Designing a minibinder for the phage PhiH1 repressor

The target is the phage PhiH1 repressor protein from Halobacteria, or possibly one domain of it.

Target sequence: MTQMRRMGRWMYTVDERILEHLSEEAWASPSTMEAESEFQQLGADSEYIEQRCGQLVERELVAPIINGGRMYEITRWGLAYLRGDLDASHLQKWGRY

The site includes the target's stretch from E24 to E36, part helix and part loop, along with loop residues I65, I66 and R70 and strand residue M71. The binder has 63 residues and meets this site with two helices.

Starting binder sequence: NFPPGMSPREVKRQTKIRNLESDIRTLTQLLKEEAGKSKPKRIAALKKQLAIAKRSLAAARAQ

The two are predicted to dock like this:
């Protein structure tokens, strides 16, 4: 089914696969995601997945299940993005900006 | 720390091993904490991730 998702220019294909994976599997680490065939087909290793998970955390689309941990879950905002209910182009890194 | 002169490939492999070992420790502890609770979907998710991490660790060590 085609989803009307509203991608931000900061997003890459792997970001959507991460969100989809976490919506299906509940929890995963970059290392366990790397083992999955869909991530291998994208050529995404765990280092790249971890970097992208950081970007998704900065925009509150995913969150670590343990503070400071490497195991992630999708947030309500991440689920809204996948449904087409959230415009990712308006998400920003929070901090000094 | 990795020895100086280790190839970037071997550094990457050892980093992957360290991360998987950490994931396994975290998942094992979470399973202990969840064992006395009536949350079967949470326990199943943790067991699945633990199995994947163990297989991935064995594969990384074999490289």
């Amino acid at each position: 089914m085609t989803q009307m998702r509203r991608m931000g220019r900061w997003m890459y294909t792997v970001d959507e696969r991460i969100l989809e994976h976490l919506s299906e599997e509940a929890w995963a680490s970059p290392s366990t995601m790397e083992a999955e065939s869909e991530f291998q087909q994208l050529g995404a290793d765990s280092e790249y997945i971890e970097q992208r998970c950081g970007q998704l955390v900065e925009r509150e689309l995913v969150a670590p299940i343990i503070n400071g941990g490497r195991m992630y879950e999708i947030t309500r905002w991440g689920l809204a993005y996948l449904r087409g209910d959230l415009d990712a182009s308006h998400l920003q890194k929070w901090g000094r900006y | 720390n990795f020895p100086p002169g280790m190839s970037p490939r071997e550094v990457k492999r050892q980093t992957k091993i360290r991360n998987l070992e950490s994931d396994i420790r975290t998942l094992t502890q979470l399973l202990k904490e969840e064992a006395g609770k009536s949350k079967p979907k949470r326990i199943a998710a943790l067991k699945k991730q633990l199995a994947i991490a163990k297989r991935s660790l064995a594969a990384a060590r074999a490289q």

All structures and outcomes here are computed predictions, and none has been measured in an experiment. Mutations are always in the binder. Each variant is made from, and compared with, the working design, meaning the best design up to that point.

True or false: the K16R+A45Q+Q49F variant is predicted to outperform the starting design in binding the target.

Result: False, it is predicted to underperform by far. In the starting binder, K16 on helix 1 forms a salt bridge with target E34. On helix 2, A45 grazes target A26 and W27, while Q49 lies against target W27 and A28 and hydrogen-bonds to the W27 backbone and T32. The variant cannot be placed reliably, and the blame cannot be assigned to any one mutation.

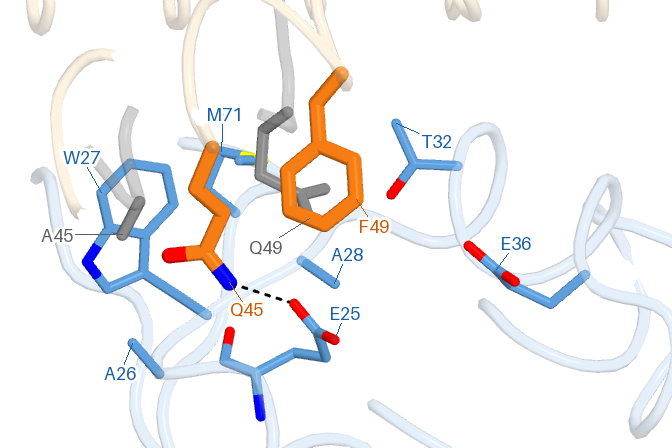
Q49F and A45Q near target A26, W27 and T32, with old side chains in gray, new ones in orange and target residues in blue. The close-ups each come from a single predicted structure, whose polar contacts are dashed; some don't hold up in repeat predictions, and the text doesn't count them.

Will K12Y+R42Y let the binder engage the target more strongly in the model?

Result: No, far less strongly. Binder K12 on helix 1 pairs with target D45, and binder R42 on helix 2 rests against target W27. Tyrosines remove both positive charges, which may matter beside an acidic surface, but no dependable complex emerges to check this.

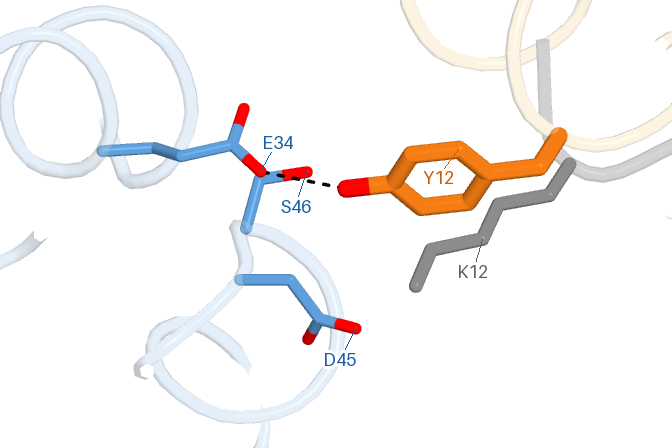
K12Y with target E34, D45 and S46.

Could you check whether L30T+R42H is predicted to give the target a stronger partner?

Result: No, a weaker one. Binder L30 on helix 1 touches target I65 and I66, and the shorter, more polar threonine may cover them poorly. The variant's position is uncertain, however, and the histidine also alters the binder's contact point with target W27.

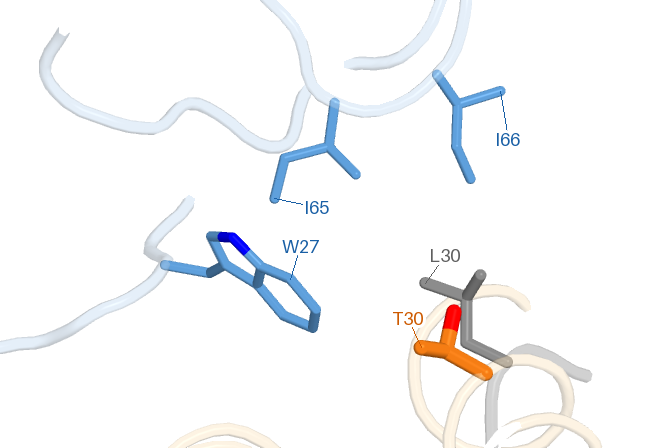
L30T with target W27, I65 and I66.

Is the Q49R variant a stronger binder in the prediction?

Result: No, it is predicted to be much weaker, and it has no trustworthy docked position. This single mutation shows that binder position 49 is sensitive. Arginine can donate hydrogen bonds, but it is probably too long for the space glutamine fills between target W27 and T32.

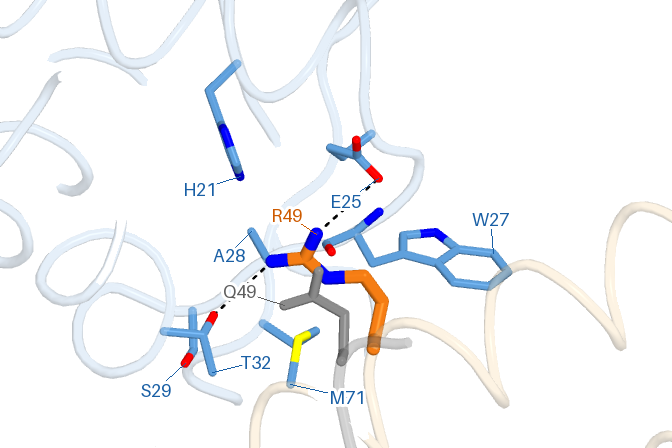
Q49R with target E25, W27, A28 and T32.

Is the L30R+L46A+K47E variant predicted to bind more strongly than the working design?

Result: Yes, more strongly, and it becomes the working design. Binder R30 touches target W27 and I65, where leucine touched I65 and I66; arginine's long stem can lie along nonpolar groups while its tip stays exposed. On helix 2, A46 keeps leucine's contact with target W27, and position 47 has no lasting target contact before or after.

Elsewhere, binder T26 gains target I65 and I66, and binder D23 gains target M71, while binder Q49 loses its hold on target W27. The interface seems to resettle, and the credit belongs to the three mutations together.

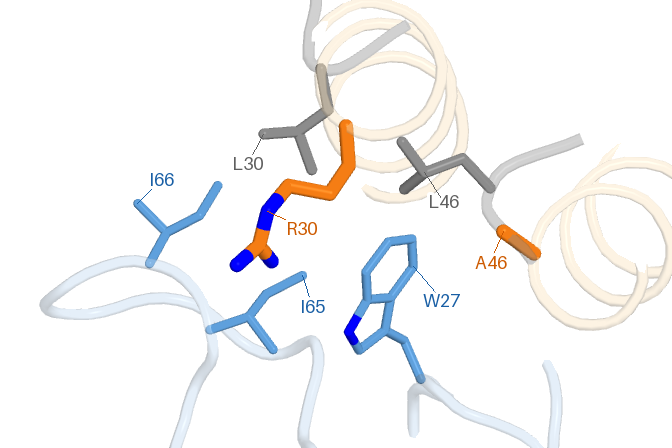
L30R and L46A with target W27, I65 and I66.

True or false: the A45F variant would outperform the working design in predicted binding.

Result: False, it would fall far short. Binder A45 now sits against target E25. With phenylalanine there, the model finds no convincing arrangement, which suggests that a broad, rigid ring does not fit at this edge of the site.

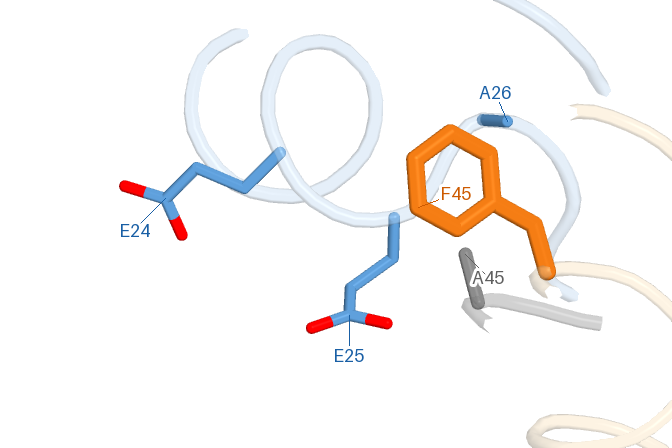
A45F with target E24, E25 and A26.

Will Q49W let the binder engage the target more strongly, as modelled?

Result: No, far less strongly. Binder Q49 still hydrogen-bonds to target T32 in the working design, whereas the tryptophan variant has no well-defined binding position. As with arginine, crowding is a plausible cause.

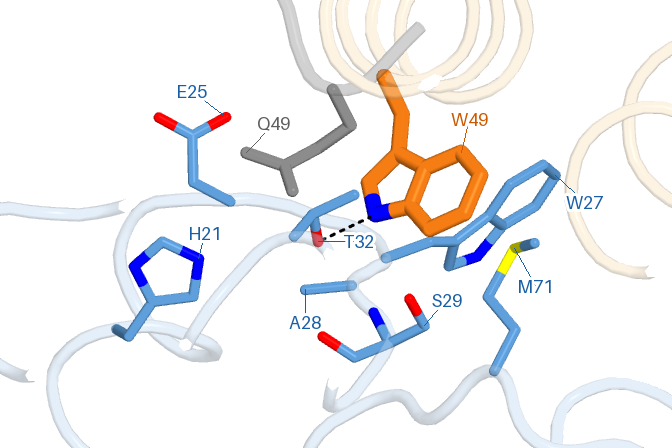
Q49W with target W27, A28, S29 and T32.

Can you tell whether Q49T is expected to give the target a stronger partner?

Result: Yes, a stronger partner, and the mutation is carried forward. Glutamine's hydrogen bond to target T32 gives way to close packing against that residue, and binder T49 restores a hydrogen bond to the backbone of target W27. Threonine carries a hydroxyl and a methyl close to its own backbone, which seems to suit a tight spot with both polar and nonpolar needs.

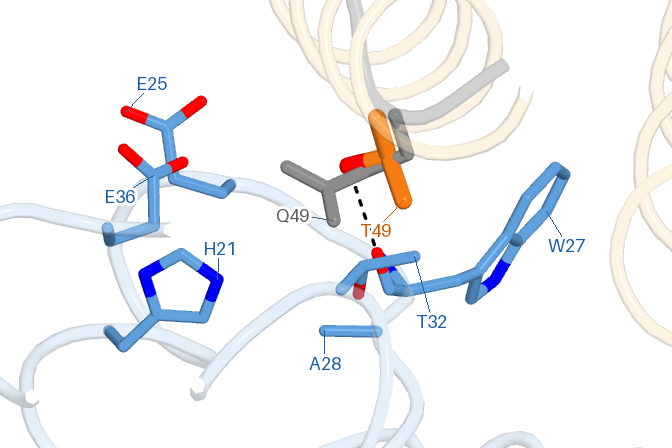
Q49T with target W27, A28 and T32.

Is the R30L+R42K+T49Q variant a stronger binder in the model?

Result: No, it is modelled as much weaker. In the working design, binder R30 also hydrogen-bonds to the backbone of target I65; leucine retains only the contact with target W27. Binder K42 touches target A26 and W27 but lacks the salt bridge R42 now makes with target E73. Binder Q49 touches target W27 and A28 and hydrogen-bonds to T32, giving up the backbone bond. Binder T26 also loses target I65, I66 and M71, so the damage appears spread over both helices.

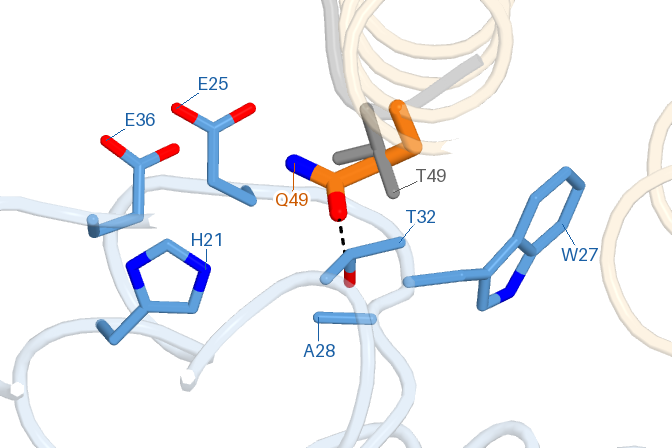
T49Q with target W27, A28 and T32.

Is the T49F variant expected to bind more strongly than the working design?

Result: No, far more weakly, and its placement is unreliable. Phenylalanine has no side-chain group to replace threonine's hydrogen bond to the backbone of target W27, and it probably needs more room than is available beside target T32.

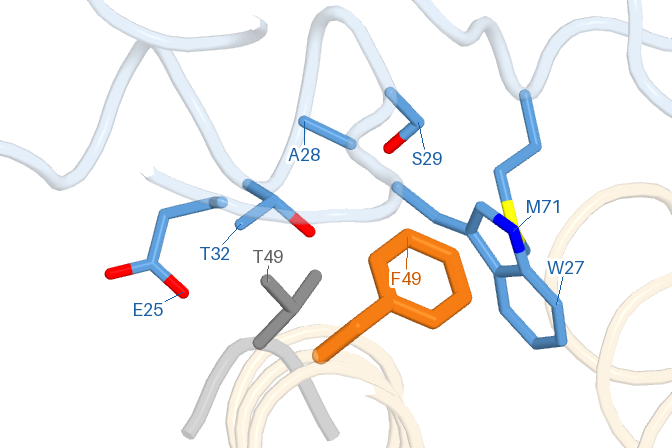
T49F with target W27, A28 and T32.

True or false: the I52K variant is predicted to bind the target better than the working design.

Result: False, it is predicted to do far worse. Binder I52 on helix 2 leans on target T32. Lysine instead reaches target E25 and E36 and forms salt bridges, while binder T49 loses its packing with target T32 and binder T26 loses target M71. Exposed charge pairs compete with water, and here they apparently cannot repay the lost close fit.

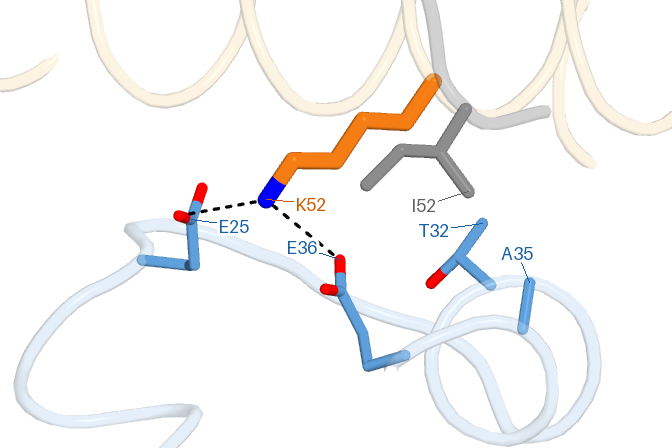
I52K with target E25, T32 and E36.

Will R42L+A45L strengthen the binder's predicted hold on the target?

Result: Yes, and the pair joins the working design. Binder position 42 trades a contact with target A26 and the salt bridge to target E73 for leucine against the ring of target W27. Binder L45 touches target A26 as well as E25, and binder K48 gains packing with target E25. Added nonpolar contact probably outweighs the lost charge pair, though neither mutation is tried alone. Leucine, smaller and more pliable than phenylalanine, evidently can fit at 45 in this setting.

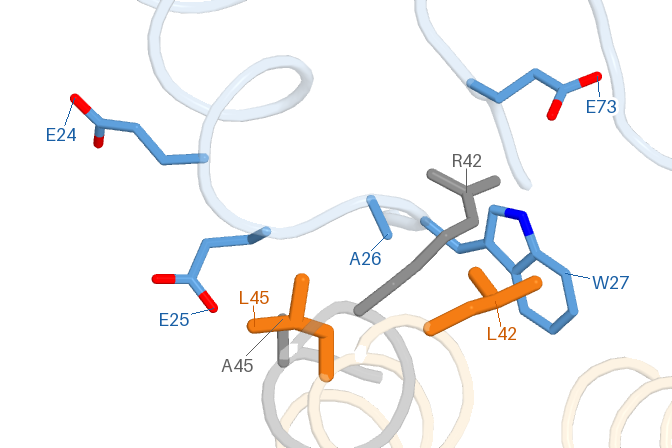
A45L and R42L with target E25, A26, W27 and E73.

Could you check whether T49N gives the target a stronger partner in the prediction?

Result: No, a much weaker one, with no settled position on the target. Asparagine is small and polar, so those properties alone are not enough. Threonine's branched shape may be what lets it bond to the backbone of target W27 while fitting against target T32.

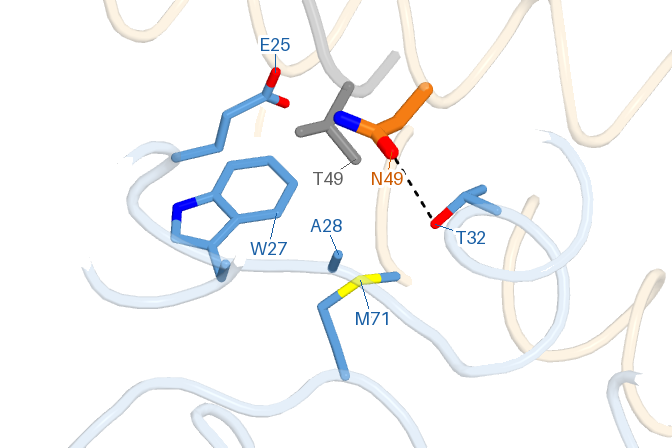
T49N with target W27, A28 and T32.

Is the L20H+T26F+R30V variant computed to be a stronger binder?

Result: No, it is computed to be far weaker. All three positions lie on helix 1. Binder L20 meets target S31, binder T26 nestles against target I65, I66 and M71, and binder R30 spans target W27, I65 and I66. A ring at 26 may crowd this patch, and valine lacks arginine's reach, but without a credible complex the causes cannot be separated.

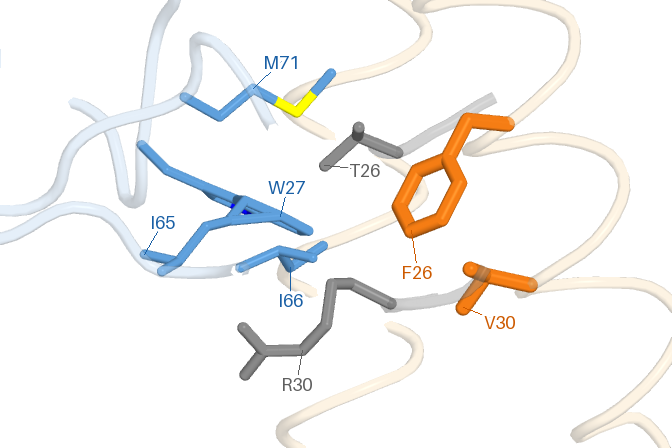
T26F and R30V with target W27, I65, I66 and M71.

Is the R30K+L42I+A46E variant a stronger predicted binder than the working design?

Result: No, a far weaker one. Binder K30 keeps the charge and still touches target W27 and I65, but loses I66 and the hydrogen bond to the I65 backbone. Binder I42 leaves target W27 and only brushes A26. Binder E46 puts a negative charge against target A26 and W27, where alanine met W27. Binder L45 also loses target A26, and binder K48 its packing with target E25. Any of these changes could contribute.

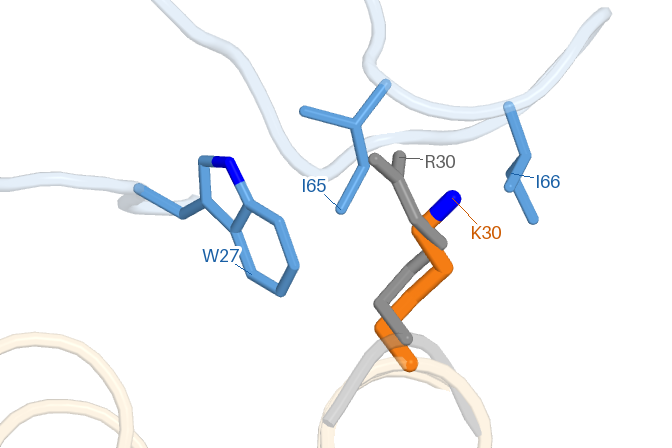
R30K with target W27, I65 and I66.

True or false: the L27I variant would beat the working design in modelled binding.

Result: False, it would underperform. Binder position 27 on helix 1 touches target M71 with either side chain, so the contacts do not explain the drop. Isoleucine branches nearer the backbone and is somewhat less favorable in helices, which may play a part.

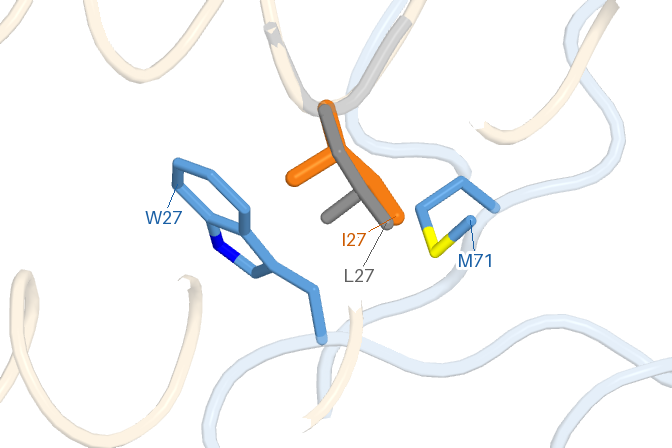
L27I with target W27 and M71.

Will D23L+T26Q+R30L let the binder engage the target more strongly, according to the model?

Result: No, far less strongly, and the model cannot place the variant with any certainty. Binder D23 on helix 1 hydrogen-bonds to target S29 and touches target M71. Leucine side chains can supply neither that bond nor the one from binder R30 to the backbone of target I65, and glutamine at 26 brings a longer polar group to a nonpolar patch. Their separate effects are unknown.

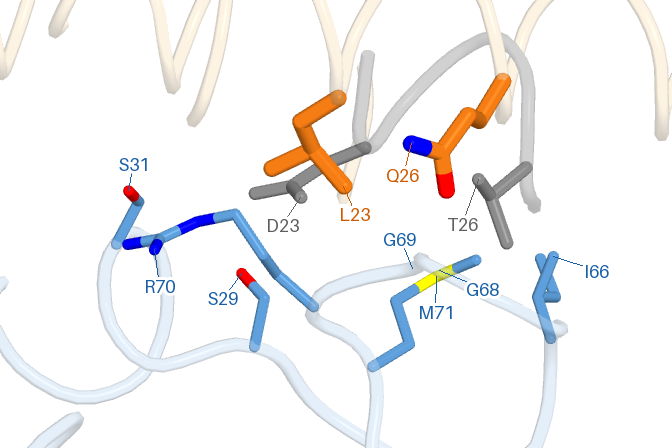
D23L and T26Q with target S29, I66, R70 and M71.

Can you tell whether R30I is predicted to give the target a stronger partner?

Result: No, a much weaker one. Isoleucine touches only target I66, losing W27, I65 and the backbone hydrogen bond. The binder appears to shift: its N19 gains a backbone hydrogen bond with target R70, its D23 leaves target S29 and M71 for R70, its L20 leaves target S31, and its L45 picks up target W27. This single mutation suggests that arginine's reach and hydrogen bonding help hold helix 1 in place.

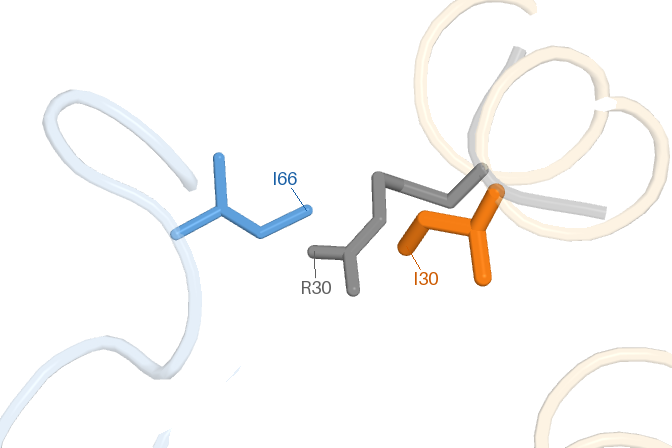
R30I with target I66, with the old binder laid onto the new pose.

The best design overall carries L30R+R42L+A45L+L46A+K47E+Q49T. It is predicted to bind far better than the starting design, and its interface is modelled with confidence.

Final binder sequence: NFPPGMSPREVKRQTKIRNLESDIRTLTQRLKEEAGKSKPKLIALAEKTLAIAKRSLAAARAQ

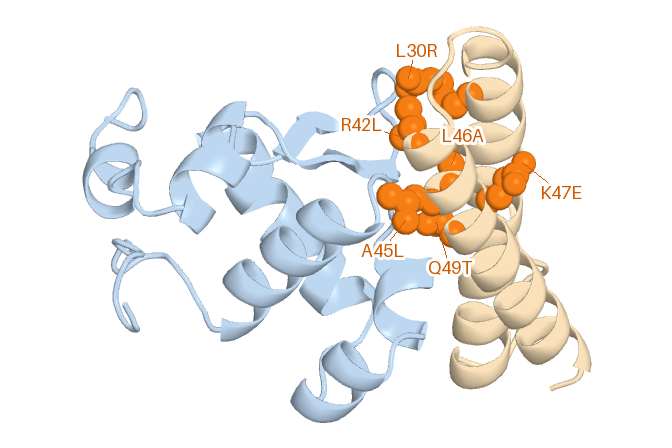
The whole final complex, with the target pale blue, the binder pale orange and side chains that differ from the start as orange spheres.

On binder helix 1, the predictions favor arginine at 30, lying across target W27, I65 and I66 and bonding to the I65 backbone, and leucine over isoleucine at 27, beside target M71. The final model also has binder T26 against target I65, I66 and M71, binder D23 bonded to target S29 and binder K16 paired with target E34, with binder N19 and L20 meeting target R70 and S31. None of these supporting positions is varied alone.

On helix 2, the predictions favor threonine at 49, bonding to the backbone of target W27, and nonpolar isoleucine at 52, both against target T32. They also favor leucines at 42 and 45 with alanine at 46, which as a group cover target E25, A26 and W27, while binder K48 pairs with target E25.

The predictions argue against phenylalanine at binder position 45, against arginine, aromatic rings or asparagine at 49, and against replacing the arginine at 30 with a short nonpolar side chain. Although the site is acidic, they also disfavor giving up close packing for new salt bridges, as lysine does at 52.